The target is a bacterial tetratricopeptide repeat family protein.

Target sequence: MKNLINTAIVSLALLISNYALANFQDGLDAYNKQDYTAAFKEWQPLAKQGNADAQNNLGAMYANGKGTSKDAKQAVYWYQKAAAQENTGAQYNLGVMYTNGKGVSKDAKQAVYWYKKAAEQGYAGAQYNLGVMYANGEGALQDLSKAKYWIKKAYEGGNARAKEALGAFEL

Starting minibinder sequence: MILYGDGDDPNNGDDFSEEEMKEFKEMVKEIFEFLKENGDDVEKLEKKMKELLKKYPEQFSPFINALFNIRLAKYKEEKEQ

Modelled complex:
């Protein structure tokens, strides 16, 4: 009796996960065909159900006005939910929103916080931005050793700007 | 897949267009050549930084500032020793 119930619970969880994965891919397929209305309709219910990748993508669609009217406050709302689940893209995008004061008041300290989260997960774009912010003392005390460290990480991670600029940051 | 936020971020380390990357490369080359010839002259460094900030798109400004801040700090540190 207990073994049959546990097997049924695990099987149902796998079925629900496979259904959610298929719906997420439908949204991606629509997005790649530039059918943004369809992509938004596929990802919105997944985002409401807590899917972090859908939350990040929905946030980006609001930020860029794709499949919906441009709305920076909605973008930040969805990025915050995804970032709280350690979604690297959302952590980076939230850092961008704080850098520019889009949907939130401009706040360099918050930008550094979120870039650092994404950078520690290996996101080369966040590593580059974090390094530049340490070099400038923006959102954190100026720290040229941390700037060099993160720029080098961004270079190793394939960031195009770090690749071009690494020699100029020679320390 | 990571979808991007608003594309007008001057601190964004991602996705310059091919045209923007080409201009960024030209800027980096100009800066590298200047620093090779003029890296010890504080007045020339400050003047060049202001020139570049006006010449190039605002989205390159964080890089320009970071690079010259590093160079100016090293120069001042060496002169005060």

All structures and effects described here are computed predictions, not measurements, and real binding may differ.

The first candidate, bearing asparagine 12 to methionine, is predicted to engage the target about as tightly as the starting design, our initial baseline. In a binder loop, Asn12 rests against the target's Tyr92 and hydrogen bonds to it, while also making a backbone hydrogen bond to target Arg161. Methionine instead lies against the target's Val96 and Met97. Nonpolar contact seems to offset the lost bonds, and the baseline stays.

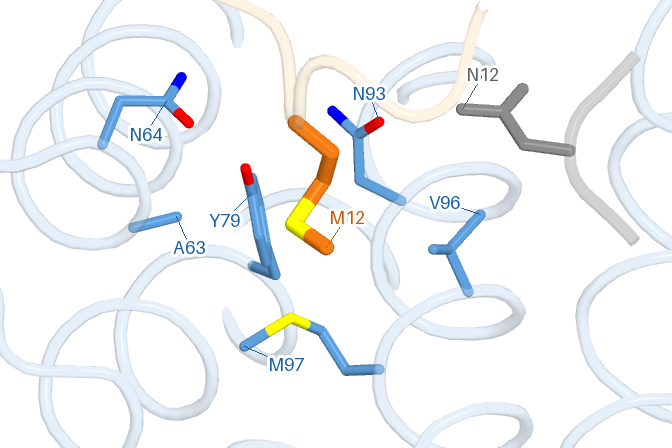
Asparagine 12 (gray) to methionine (orange) near target Asn93, Val96 and Met97 (blue), with the old binder laid onto the new pose. Dashes in these pictures mark polar contacts in a single prediction; the text goes by what most predictions agree on, which may be fewer bonds.

Phenylalanine 16 to tyrosine and leucine 35 to isoleucine modify the binder together, and its predicted affinity rises. Either ring at loop position 16 lies against the target's Arg161, and neither residue at position 35, in helix 1, keeps steady contact with the target. Elsewhere, binder Met21 gains contact with target Arg161, and binder Ala66 with target Val132. The fit may have adjusted subtly, but neither mutation can be credited alone. Both enter the baseline.

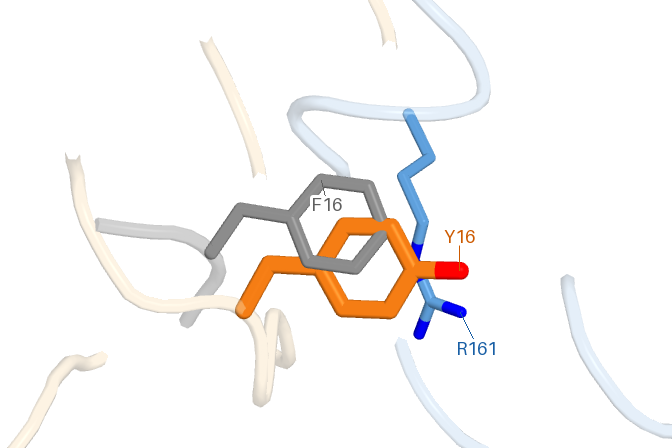
Phenylalanine 16 to tyrosine beside target Arg161.

For isoleucine 70 to valine, the takeaway is that predicted binding holds about steady. In helix 3, Ile70 touches the target's Ala135 and Phe169, whereas the shorter valine keeps only Phe169. Binder Leu3 meanwhile gains backbone hydrogen bonds to target Asn56 and Asn57, which may compensate. The baseline retains isoleucine.

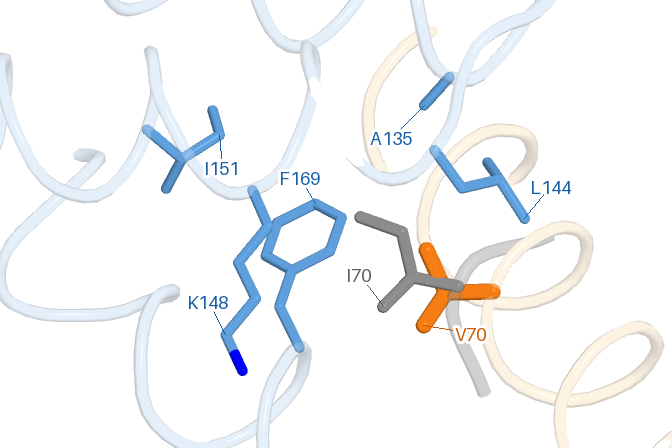
Isoleucine 70 to valine among target Ala135, Leu144 and Phe169.

Once phenylalanine 24 to asparagine is introduced into the binder, the modelled interaction weakens. The helix 1 ring lies across the target's Arg161, Glu164 and Ala165, but asparagine only grazes Arg161 and Glu164. The binder shifts, and its Met21 loses its packing too. Even charged residues offer nonpolar surface along their carbon chains, which a broad ring probably covers better than a small amide. Phenylalanine stays.

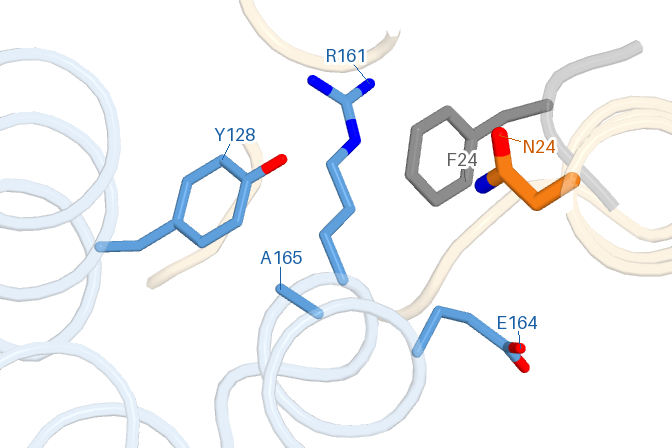
Phenylalanine 24 to asparagine near target Arg161, Glu164 and Ala165.

Carrying proline 62 to tyrosine, the binder is greatly impaired in predicted binding relative to the baseline. Pro62, in helix 3, makes a backbone hydrogen bond to the target's Asn136. With tyrosine, the binder cannot be placed reliably, so its contacts are unknown. The bulky ring may crowd this close approach, or the helix may depend on proline's rigidity. The mutation is dropped.

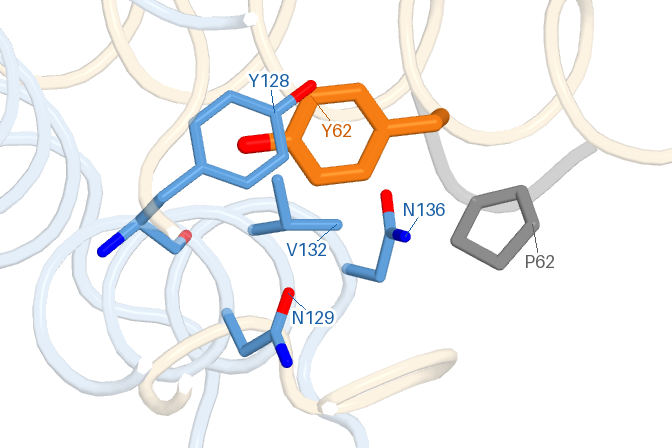
Proline 62 to tyrosine, laid onto the earlier pose, near target Tyr128, Val132 and Asn136.

Relative to the baseline, leucine 3 to lysine is expected to make a far poorer binder. Here the loop residue Leu3 only brushes the target's Asn56 and Asn93, which hardly explains why the candidate has no dependable placement. In the starting design, however, it nestles against target Tyr31, Trp43 and Asn57, a largely aromatic site that may disfavor a charge. Leucine is kept.

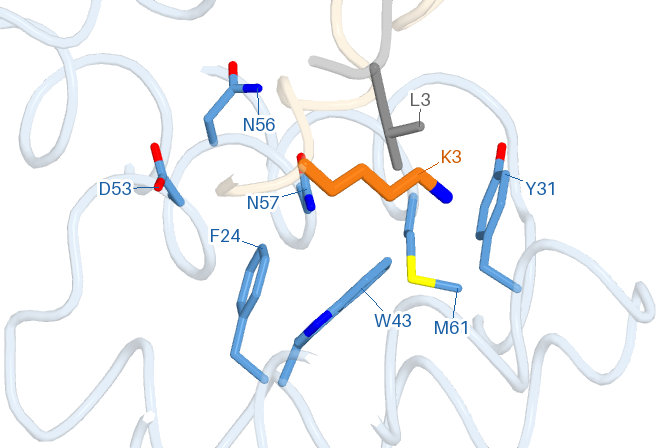
Leucine 3 to lysine, laid onto the earlier pose, among target Tyr31, Trp43, Asn56 and Asn57.

The candidate bearing methionine 21 to valine is predicted to engage the target far less tightly than the baseline does. From helix 1, Met21 reaches the target's Ala160, Arg161 and Glu164, while valine makes no lasting contact. The binder moves, and new hydrogen bonds from its Leu3 and Asp9 do not make up the loss. Valine is also hydrophobic, so its shorter reach or lower helix propensity is the likely cause. Met21 remains.

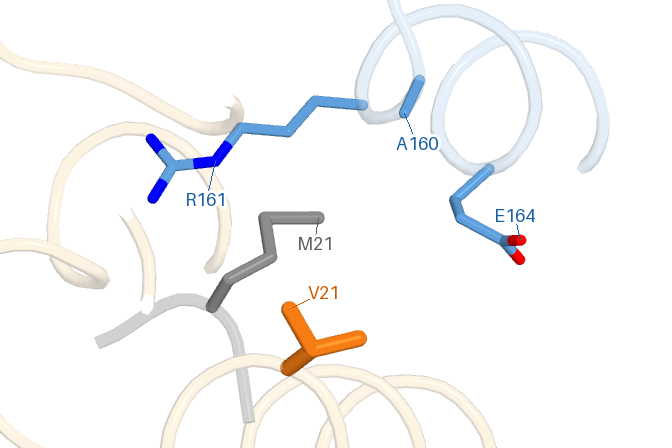
Methionine 21 to valine beside target Ala160, Arg161 and Glu164.

The binder is next modified through leucine 67 to lysine, and its computed affinity falls sharply. Leu67, in helix 3, sits against the target's Ala168 and Phe169, and the lysine candidate finds no well-defined binding position. Burying a charge against these nonpolar residues would plausibly cost its hydration with nothing in return. The baseline is unchanged.

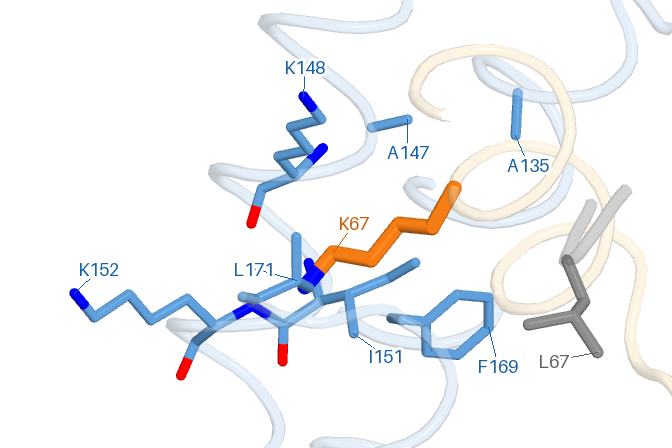
Leucine 67 to lysine, laid onto the earlier pose, near target Ile151, Phe169 and Leu171.

The result for glycine 5 to tyrosine is that predicted binding deteriorates severely. Gly5, in the loop, has no steady contact in the baseline. Tyrosine meets the target's Ala63, Val96 and Met97 and makes a backbone hydrogen bond to its Asn93. Yet the binder shifts, and although helix 1 gains some contacts, binder Met21, Phe24 and Phe63 lose target Arg161, Ala165 and Phe169, respectively. The added packing apparently displaces more valuable packing, and glycine stays.

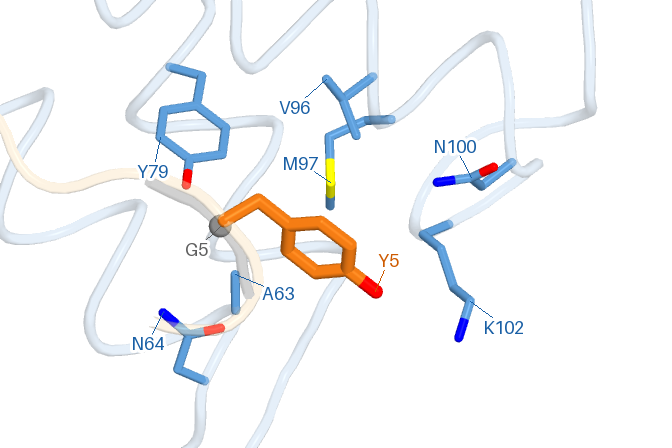
Glycine 5 to tyrosine among target Ala63, Val96 and Met97.

Once tyrosine 16 to glutamate and lysine 25 to phenylalanine are introduced, the predicted interaction weakens greatly. In the baseline, Tyr16 leans on the target's Arg161, and Lys25 of helix 1 on the target's Glu164. The candidate has no trustworthy pose. Losing either the ring beside arginine or the positive charge beside glutamate could be responsible, and neither mutation is kept.

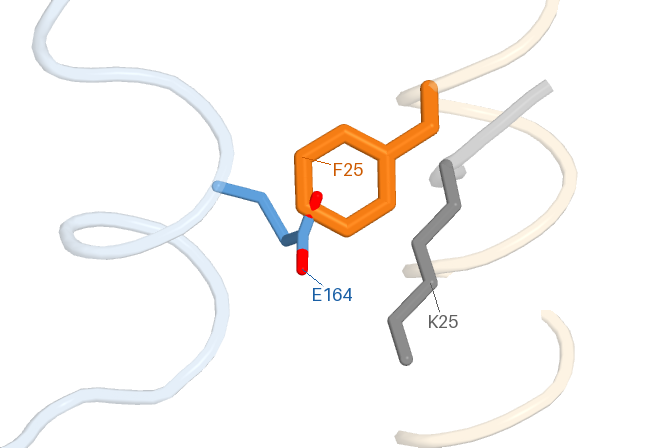
Lysine 25 to phenylalanine, laid onto the earlier pose, beside target Glu164.

Carrying alanine 66 to leucine and arginine 71 to asparagine, both in helix 3, the binder is impaired in modelled binding. Leucine preserves alanine's backbone hydrogen bond to target Asn136 but trades the target's Val132 and Phe169 for Ala135, Ile151 and Ala165. Asparagine gives up arginine's salt bridge with target Glu170. The binder moves, losing some packing at its Met21 and Phe24. Extra bulk, the missing charge pair or both may be at fault, and the baseline stands.

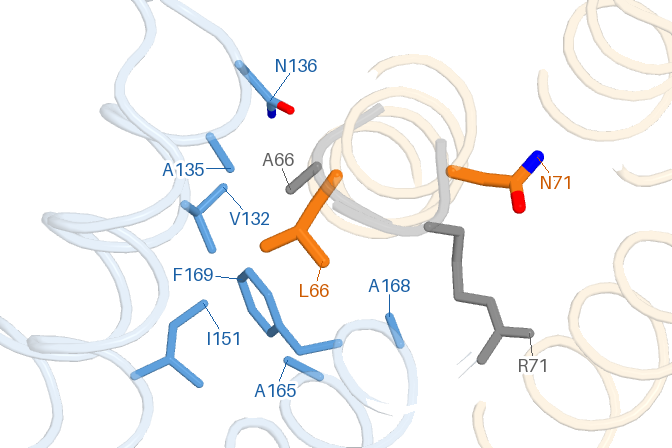
Alanine 66 to leucine and arginine 71 to asparagine, with target Val132, Asn136, Ile151 and Phe169.

Relative to the baseline, tyrosine 16 to phenylalanine with lysine 25 to arginine makes a poorer predicted binder. The new residues still touch target Arg161 and Glu164, respectively. Farther away, binder Leu3 gains backbone hydrogen bonds, but binder Met21, Phe24 and Ile70 each lose some packing. The result fits a preference for tyrosine at position 16 without isolating it. Both mutations are discarded.

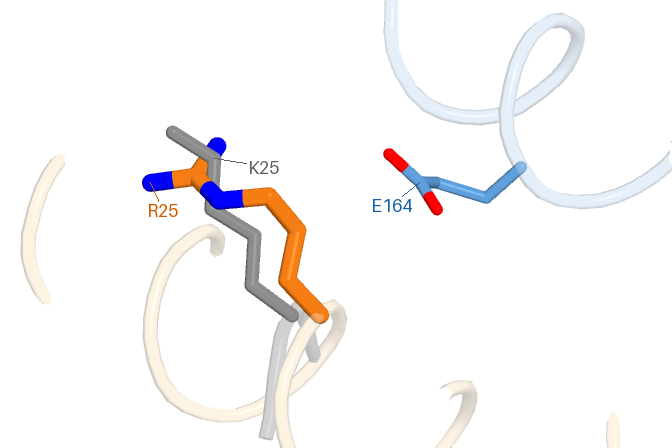
Lysine 25 to arginine beside target Glu164.

The candidate bearing phenylalanine 63 to asparagine is predicted to engage the target far more tightly than the baseline does. In helix 3, Phe63 contacts the target's Ala165 and Phe169, whereas asparagine rests against target Tyr128 and hydrogen bonds to it. The binder repositions, giving up some helical packing while its loop residues Leu3, Asn12 and Asp14 gain hydrogen bonds to target Asn57, Gly125 and Ala160, respectively. The smaller polar residue may let the whole binder seat more favorably. This candidate becomes the baseline.

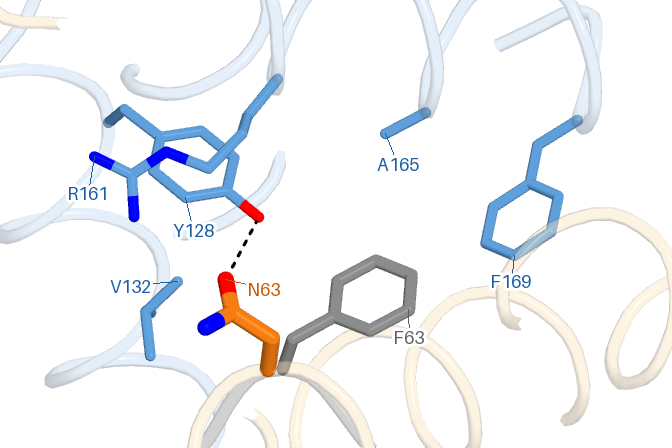
Phenylalanine 63 to asparagine among target Tyr128, Ala165 and Phe169.

The same position is then modified through asparagine 63 to tryptophan, and predicted affinity falls steeply. Tryptophan spreads over the target's Tyr128, Val132, Ile151 and Ala165 but lacks the hydrogen bond to Tyr128. As the pose changes, binder Asn12 and Asp14 lose their bonds to the backbones of target Gly125 and Arg161. Both aromatic residues thus trail asparagine, suggesting that compact, polar fit matters more here than contact area. Asn63 stays.

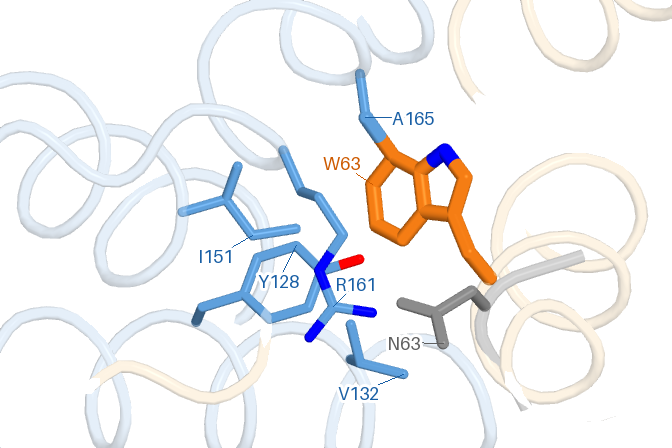
Asparagine 63 to tryptophan among target Tyr128, Val132, Ile151 and Ala165.

For glycine 13 to leucine, the prediction is that binding deteriorates. Gly13 lightly touches the target around Tyr92, Gly125 and Arg161, while leucine skims a different patch at Asn64, Val96 and Met97. The loop gains contacts through binder Pro10, Asn11 and Asp14 but loses others through Leu3, Tyr4 and Asp9. Glycine probably permits a loop path that leucine cannot follow, and it is retained.

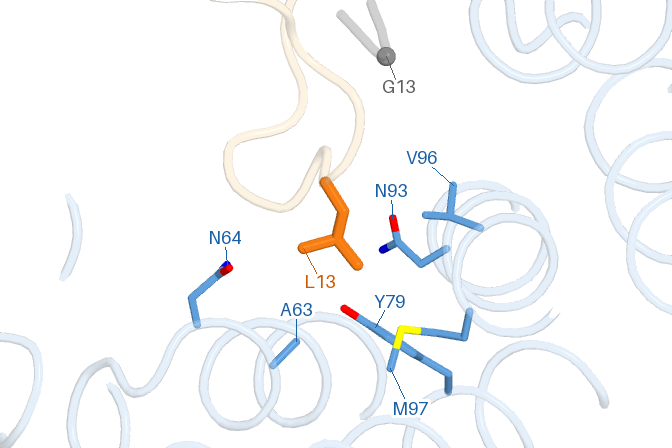
Glycine 13 to leucine near target Asn64, Val96 and Met97, with the old binder laid onto the new pose.

Once alanine 66 to lysine is introduced, the computed interaction weakens drastically. Ala66 lies against the target's Val132 and makes a backbone hydrogen bond to its Asn136. With lysine, no reliable arrangement emerges. This and the earlier candidate containing Leu66 suggest that there is little room for a larger side chain. Alanine is kept.

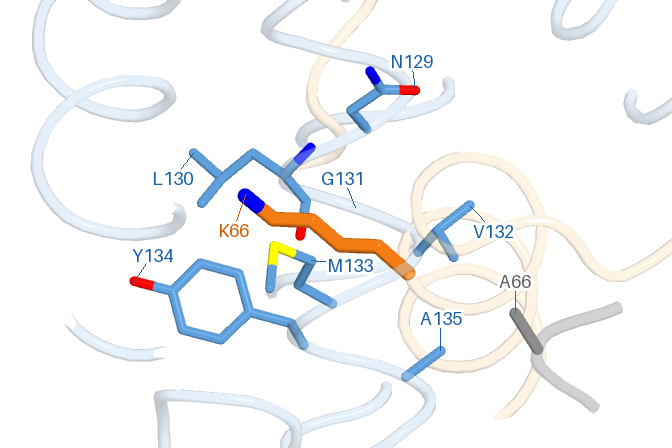
Alanine 66 to lysine, laid onto the earlier pose, near target Gly131, Val132 and Ala135.

Carrying aspartate 15 to leucine, the binder is improved in predicted binding relative to the baseline. Neither residue at this loop position holds a steady contact with the target, so local contacts do not explain the gain. The pose changes, bringing binder Phe32 against target Ala165 and Gly167, and binder Ile35 against target Leu171, while binder Tyr4, Asp14 and Ile70 give up some contacts. The effect is presumably indirect, and the mutation is carried forward.

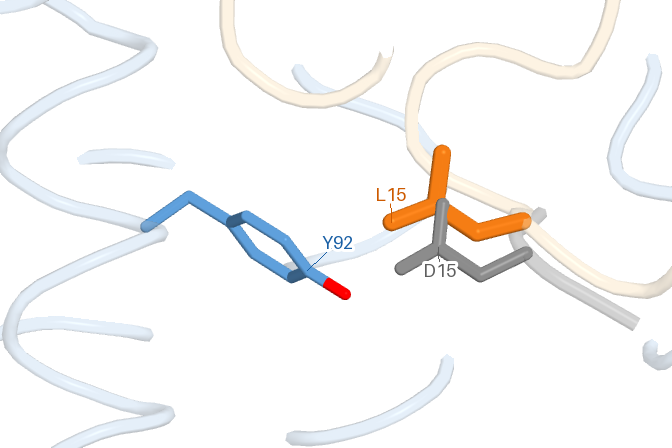
Aspartate 15 to leucine, shown with target Tyr92.

The best design overall combines aspartate 15 to leucine, phenylalanine 16 to tyrosine, leucine 35 to isoleucine and phenylalanine 63 to asparagine. It is predicted to bind far better than the start, with a confidently modelled interface.

Final sequence: MILYGDGDDPNNGDLYSEEEMKEFKEMVKEIFEFIKENGDDVEKLEKKMKELLKKYPEQFSPNINALFNIRLAKYKEEKEQ

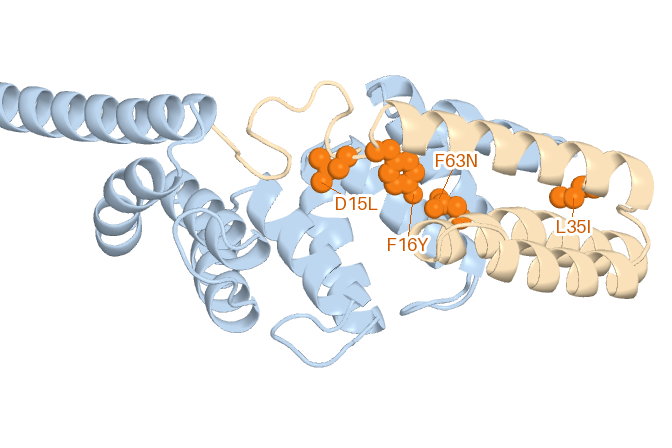
The whole final complex, with the target pale blue, the binder pale orange and the side chains that differ from the start as orange spheres.

The predictions favor a binder that covers the target's surface around Ala160, Arg161 and Glu164 with aromatic or long nonpolar side chains. Binder Tyr16, Met21 and Phe24 do this, while its Asp14 forms a salt bridge with target Arg161 and its Lys25 lies against target Glu164. The neighboring target patch of Ala165, Ala168, Phe169 and Leu171 takes hydrophobic partners, here binder Phe32, Ile35, Leu67 and Ile70, with valine tolerated at 70. Facing target Tyr128, Val132 and Asn136, compact residues are favored: proline at 62, a hydrogen-bonding asparagine at 63 and alanine at 66. In the binder's loop, the predictions prefer leucine at 3 against target Tyr31 and Trp43, glycine at 5 and 13, and leucine over aspartate at 15. They disfavor lysine at binder positions 3, 66 and 67, short side chains at 21 and 24, and large rings at 5, 62 and 63, even where a ring adds contacts of its own.